The target is the ferric uptake regulation protein from Eubacteriales.

Target sequence: MPKYAEEILAAVTELQQHPTAEQVFLEMKREHPSIALGTVYKHLNGLAEEGLLLRITEQGSPDRYDRTERHDHLICSRCGKIADVHLPDIQSRIEHALGREILSYDLKIRYICPDCRKQEENNAEGGTQ

Starting nanobody, with each chain numbered sequentially: QVQLQESGGGLVQAGGSLRLSCAASGSIFRFLNMGWYRQAPGKEREFVATISGSGVTRYADSVKGRFTISRDNAKNTVYLQMNSLKPEDTAVYYCAVQRGYLRGNPNYVLYWGQGTQVTVSS

The predicted pose of the binder on its target:
């Protein structure tokens, strides 16, 4: 039964933290105290397989979920924080470089976020020798 | 899963206007990225316009300034207002639900409508 689909989509959208399934589950329990975590996983992954959600996978971390409206993500290599970014469409540039048409692409960009950059600057200054 | 029904197509003189509508089924419409595509005879289906769940729009260069995409979440409906129509706008117009990017790539389309014919006479 797909009635949880709307509430799960709303939870992913409103949390705005690229939630894990456990975070969505905790939000869902506020209105549905008896919901099981396994049910939330099933709906999240089903919506992702249909292409209605994005599943963000990072080795060694729980999967995170987002709306498909914002397709591109910056992922900090230090803290794992995800920032949304809206980049120009580069499909034509990819096709030119490959010499062939492509069907689609997904872009995941690693960087060092400003907070981590500032922390590394502070540690370098304070941790000399 | 999401069913799409277009309406509002027809025959119109060059320089005229039409408004296409697309009704979507289900309770998740407000989260869907919606688009309009078109296909002229003997040509590939091409992007016309998209609108995200939050209302961000994009247009193909060939229609920018002439066409406006909009949505009404209370009615589960997306619209395409087509002004200053040209004979080259003649095509079957398809409503679509698509993945994340606001780009004119049919490969991001999840669900297609049945299409509505628009014919622009000179």
């Amino acid at each position: 039964m797909p009635k949880y689909a709307e509430e799960i989509l709303a939870a992913v959208t409103e949390l705005q933290q690229h939630p894990t399934a456990e975070q969505v589950f905790l939000e869902m329990k506020r209105e549905h105290p008896s919901i099981a975590l396994g049910t939330v996983y099933k709906h999240l992954n089903g919506l992702a397989e249909e292409g209605l959600l994005l599943r963000i996978t990072e080795q060694g971390s729980p999967d995170r979920y987002d709306r498909t409206e914002r397709h591109d993500h910056l992922i900090c290599s230090r803290c794992g924080k995800i920032a949304d970014v809206h980049l120009p469409d580069i499909q034509s540039r990819i096709e030119h470089a490959l010499g062939r048409e492509i069907l689609s692409y997904d872009l995941k960009i690693r960087y060092i976020c400003p907070d981590c950059r500032k922390q590394e600057e502070n540690n370098a200054e304070g941790g000399t020798q | 899963q999401v069913q799409l029904q277009e309406s509002g197509g027809g025959l119109v003189q060059a320089g005229g206007s039409l408004r296409l509508s697309c009704a979507a089924s289900g309770s998740i419409f407000r989260f869907l990225n919606m688009g309009w595509y078109r296909q002229a005879p003997g040509k590939e289906r091409e992007f016309v316009a998209t609108i995200s769940g939050s209302g961000v729009t994009r247009y193909a260069d060939s229609v920018k300034g002439r066409f406006t995409i909009s949505r009404d979440n209370a009615k589960n409906t997306v619209y395409l207002q087509m002004n200053s129509l040209k004979p080259e706008d003649t095509a079957v117009y398809y409503c679509a639900v698509q993945r994340g990017y606001l780009r004119g790539n049919p490969n991001y389309v999840l669900y297609w409508g049945q299409g509505t014919q628009v014919t622009v006479s000179s």

All structures and binding outcomes here are computed predictions, not measurements.

## Design 1

Does the nanobody with tyrosine in place of both Arg99 and Leu110, and leucine in place of Tyr111, undermine what the starting reference does well? Yes, predicted binding falls sharply. In the reference, Arg99 and Leu110 rest against target Gly51, while Tyr111 grazes target Glu50. The mutant cannot be placed reliably. Two new rings may crowd this patch, but no single mutation can be blamed.

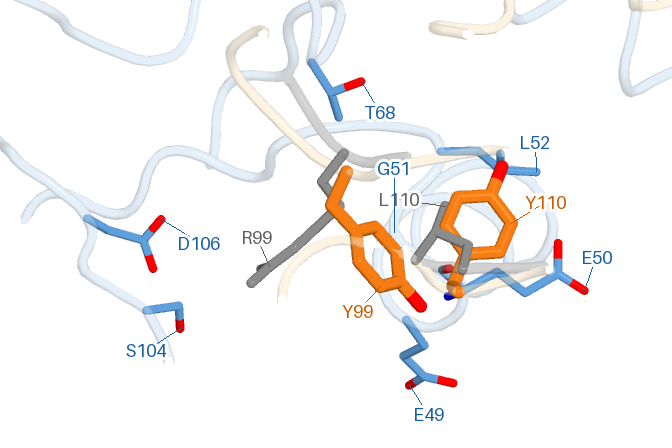
Tyrosines at 99 and 110 are overlaid on the earlier pose near target Glu50 and Gly51, with old side chains gray, new ones orange and target residues blue. Throughout, dashed lines are the polar contacts of just the one model drawn; the text follows the consensus of the predictions, so the two can differ.

## Design 2

Which way does affinity move with aspartate in place of Ser27, glutamate in place of Gln98 and lysine in place of Arg99? Upward, the prediction says. Asp27 meets target Glu6 more fully than serine does, Lys99 moves from target Gly51 to Glu50, and position 98 still has no lasting contact. The pose shifts, adding a salt bridge from binder Arg30 to target Glu6 and a backbone hydrogen bond from binder Gly100 to target Gly51. These may explain the gain, and all three mutations enter the reference.

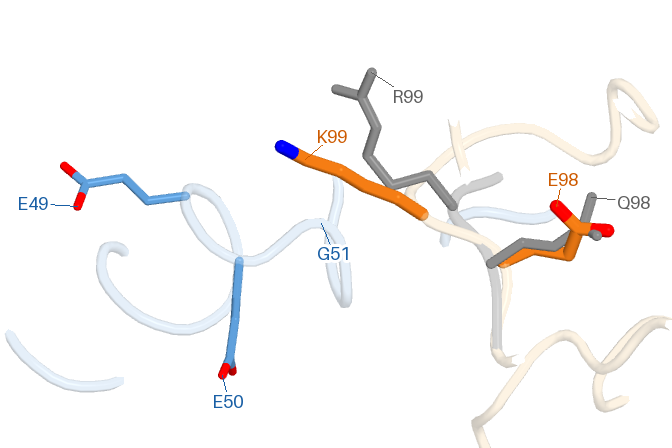
Lys99 and Glu98 appear near target Glu49, Glu50 and Gly51, with the old binder overlaid on the new pose.

## Design 3

Does phenylalanine in place of Leu110 gain or lose affinity? It is predicted to lose a great deal. This CDR3 leucine lies against target Glu50 and Leu52, whereas the mutant has no dependable pose. A rigid ring probably fits this spot poorly.

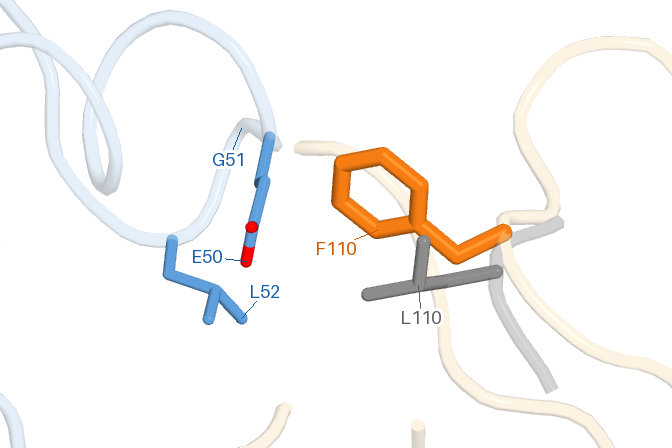
Phenylalanine replaces Leu110 beside target Glu50, Gly51 and Leu52.

## Design 4

Do tryptophan in place of Phe31 and leucine in place of Arg58 improve complementarity? No, modelled binding is far worse, with no trustworthy pose. In the reference, Phe31 of CDR1 nestles against target Glu6, Leu9, Ala10 and Thr13, and Arg58 of CDR2 brushes target Ser92. Tryptophan may be too large for that helical surface, though losing the arginine could also matter.

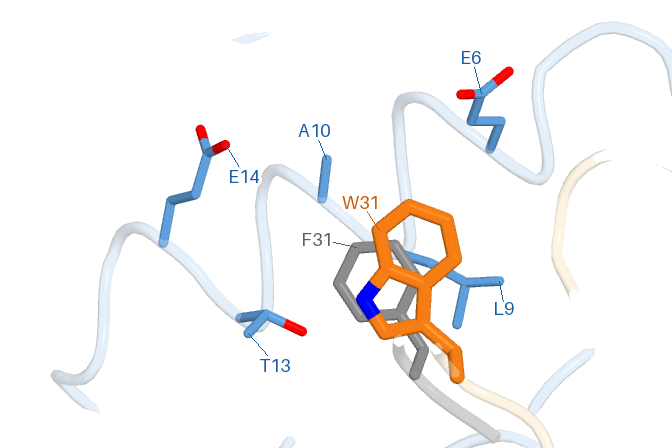
Tryptophan replaces Phe31 beside target Glu6, Leu9, Ala10 and Thr13.

## Design 5

Do proline in place of Arg30 and phenylalanine in place of Tyr101 undermine the reference? Yes, predicted binding drops steeply and the pose becomes uncertain. Arg30 forms salt bridges with target Glu6 and Glu14, while Tyr101 only skims target Thr68. Proline removes the charge and constrains the backbone, making it the likelier cause, although it is not tested alone.

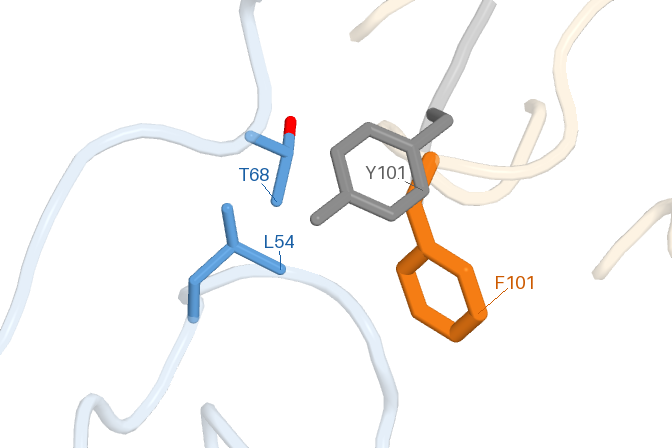
Phenylalanine replacing Tyr101 is overlaid on the earlier pose near target Leu54 and Thr68.

## Design 6

Where does affinity go with tyrosine in place of Phe31? Far downward in the prediction. The phenylalanine's fit against target Glu6, Leu9, Ala10 and Thr13 gives way to no reliable placement. Only a hydroxyl is added, suggesting that this site dislikes extra length or polarity.

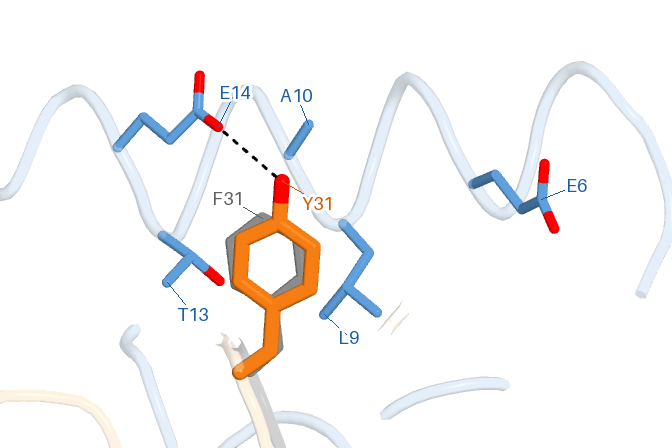
Tyrosine replaces Phe31 near target Leu9, Ala10 and Thr13.

## Design 7

Is affinity gained or lost with valine in place of Ile28? The model predicts a loss. This CDR1 isoleucine touches target Met1, Ala5, Glu6 and Leu9. Valine, one carbon smaller, keeps the last three but misses Met1, so it probably buries less nonpolar surface.

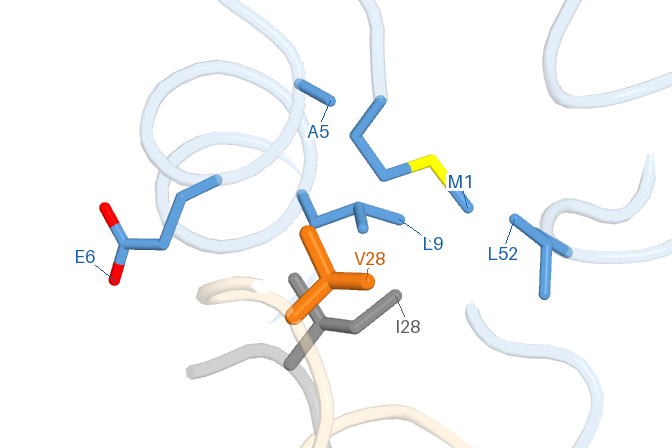
Valine replaces Ile28 among target Met1, Ala5, Glu6 and Leu9.

## Design 8

Does isoleucine in place of both Tyr101 and Leu102 improve the fit? Yes, predicted binding improves. Where Tyr101 just reaches target Thr68, Ile101 contacts target Leu54, Thr68 and Tyr105. Leu102 has no stable partner, but the binder's new Ile102 settles against target Gln91 and the loop from Ile102 to Tyr105. Binder Arg103 also gains hydrogen bonds to target Thr68 and Gln91. The branched side chains seem to seat CDR3 more snugly, and the pair is carried forward.

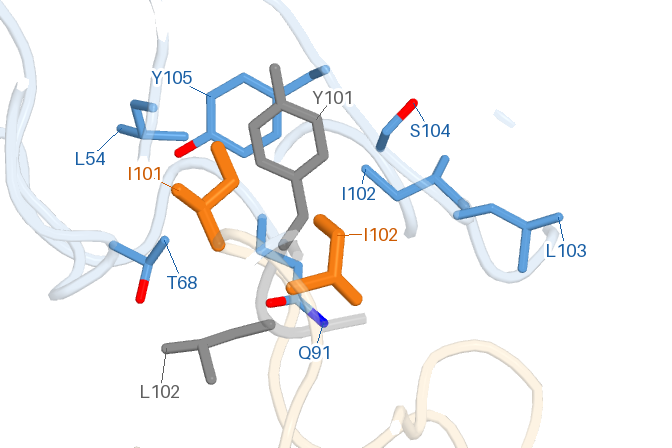
Isoleucines at 101 and 102 appear with target Leu54, Thr68, Gln91 and residues 102 to 105.

## Design 9

Do asparagine in place of Arg30 and glycine in place of Tyr111 undermine the reference? Yes, computed binding is much weaker, and no pose is credible. Neutral asparagine cannot reproduce Arg30's salt bridge with target Glu6. Tyr111 hardly meets target Glu50, but glycine there might loosen the nanobody itself, so either mutation could be responsible.

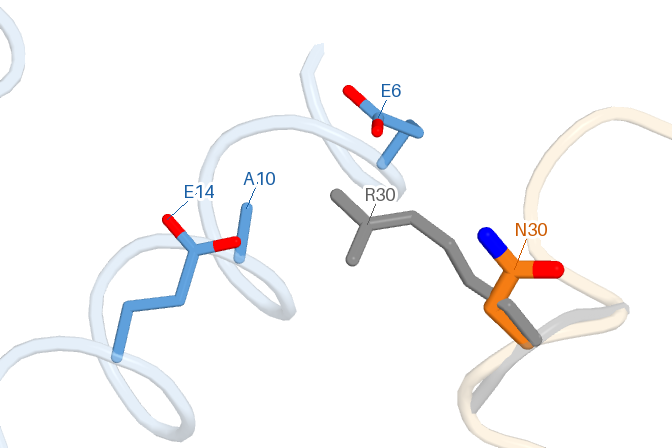
Asparagine replacing Arg30 is overlaid on the earlier pose near target Glu6, Ala10 and Glu14.

## Design 10

In which direction does leucine in place of Tyr108 move affinity? Upward, according to the model. Both side chains at this CDR3 position lean on target Leu103, and binder Lys99 gains contact with target Gly51. Leucine may suit its nonpolar neighbor better, but the contacts do not clearly explain the gain. This design becomes the reference.

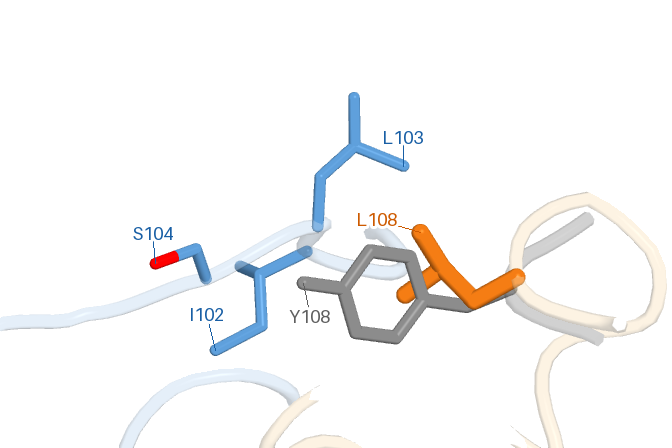
Leucine replaces Tyr108 beside target Ile102, Leu103 and Ser104.

## Design 11

Does asparagine in place of Lys99 gain or lose affinity? It loses predicted affinity. Lysine reaches target Gly51, while the shorter asparagine finds no lasting partner. Binder Gly100 trades its backbone hydrogen bond with target Gly51 for one with Arg70. Binder Ile101 gains a backbone bond to target Thr68 but leaves Tyr105, and binder Leu110 slips from target Leu52 to Gly51. Lysine apparently helps hold CDR3 in position.

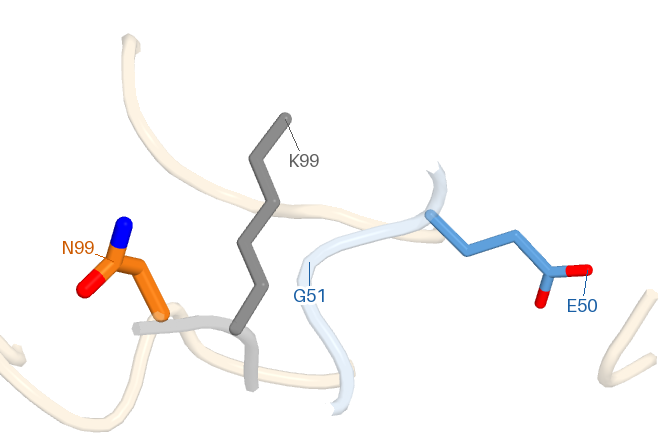
Asparagine replaces Lys99 near target Glu50 and Gly51.

## Design 12

Does asparagine in place of Ile28 improve complementarity? No, binding is predicted to worsen greatly. Isoleucine's contacts with target Met1, Ala5, Glu6 and Leu9 give way to an unresolved pose. A polar amide probably suits this largely nonpolar patch even less than valine does.

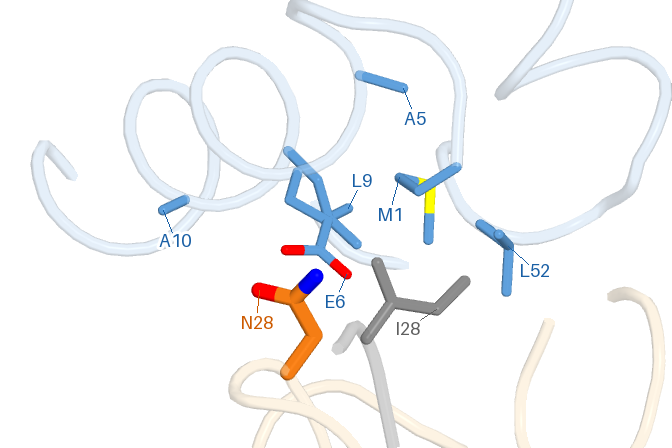
Asparagine replaces Ile28 among target Met1, Ala5, Glu6 and Leu9.

## Design 13

Does tyrosine in place of Phe31 undermine the present reference? Yes, predicted binding weakens, though this time a pose holds. Tyrosine keeps target Leu9, Ala10 and Thr13 but loses Glu6. Binder Arg30 also loses its salt bridge to that glutamate, and binder Asp27 brings a like charge close to it. The hydroxyl seems to unsettle CDR1.

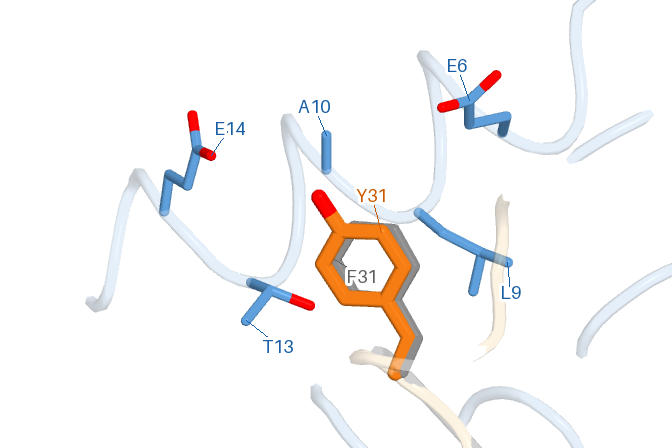
Tyrosine replaces Phe31 alongside target Glu6, Leu9, Ala10 and Thr13.

## Design 14

How does affinity move with alanine in place of Gly100 and glycine in place of the binder's Ile102? Steeply downward in the model. Ala100 keeps the backbone bond to target Gly51 and adds contact with Leu53. Gly102, however, abandons target Gln91 and residues 102 to 105, merely brushing Arg70. The pose shifts: binder Phe31 and Asn33 gain hydrogen bonds to target Thr68, while binder Ser52 and Arg58 lose theirs to target Glu69 and Ser92. Removing the isoleucine is the more plausible cause, though it is not isolated.

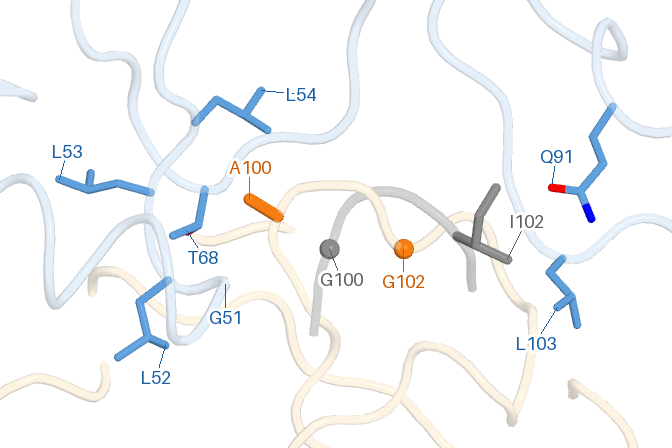
Ala100 and Gly102 appear with target Gly51, Leu53, Gln91 and Leu103.

## Design 15

Does serine in place of Asp27 gain or lose affinity? Neither, as predicted binding stays about level. Aspartate lies against target Glu6, which serine scarcely reaches. That contact between two acids probably contributes little, and the reference keeps Asp27.

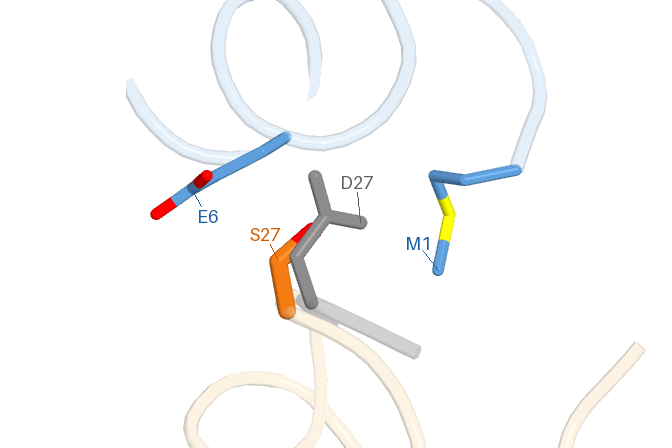
Serine replaces Asp27 near target Met1 and Glu6.

## Design 16

Does lysine in place of Leu110 improve the fit? No, modelled binding is essentially unchanged. Leucine touches target Leu52, whereas lysine lies against Glu50. The flexible chain appears to swap one useful contact for another, and the reference keeps Leu110.

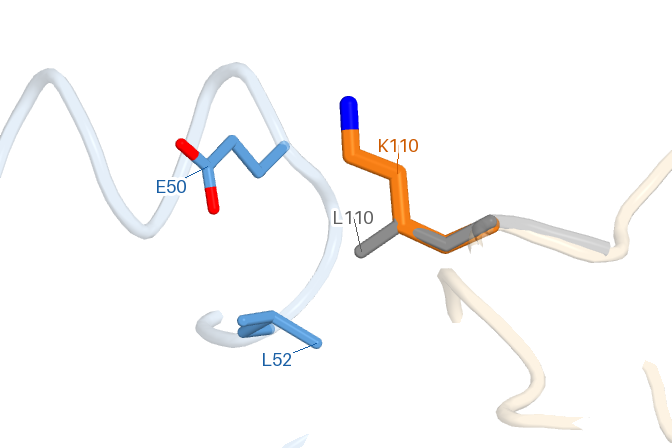
Lysine replaces Leu110 near target Glu50 and Leu52.

## What the predictions favor

The best overall is design 10, which carries Asp27, Glu98, Lys99, Ile101, Ile102 and Leu108. It is predicted to bind far better than the start, with moderate confidence in its interface.

Final sequence: QVQLQESGGGLVQAGGSLRLSCAASGDIFRFLNMGWYRQAPGKEREFVATISGSGVTRYADSVKGRFTISRDNAKNTVYLQMNSLKPEDTAVYYCAVEKGIIRGNPNLVLYWGQGTQVTVSS

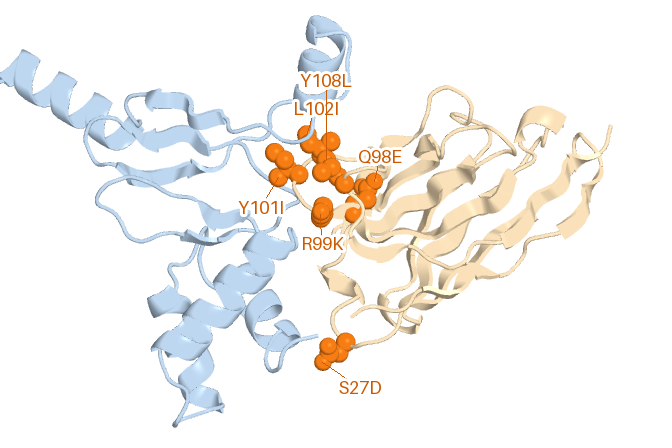
The final complex shows the target in pale blue, the binder in pale orange and side chains that differ from the start as orange spheres.

Against the target's first helix, the predictions favor closely fitted nonpolar side chains in CDR1, namely Ile28 and Phe31. Binder Arg30 supplies a positive partner for target Glu6, although it is only ever replaced alongside another residue.

In CDR3, they favor the isoleucine pair at 101 and 102 against target Thr68, Gln91 and the loop from Ile102 to Tyr105, with binder Leu108 beside target Leu103. Long Lys99 and the backbone of Gly100 engage target Gly51. Polar contacts complete the model, though they are not tested individually: binder Asn33 with target Thr68, binder Ser52 and Ser54 with target Glu69, and binder Arg58 with target Ser92 and Glu95.

Binder position 27 accepts serine or aspartate, and 110 accepts leucine or lysine. The predictions argue against a smaller or polar residue at 28, a larger or more polar ring at 31, asparagine at 99, an aromatic ring at 110 and, less certainly, removing the charge at 30 or the side chain at 102.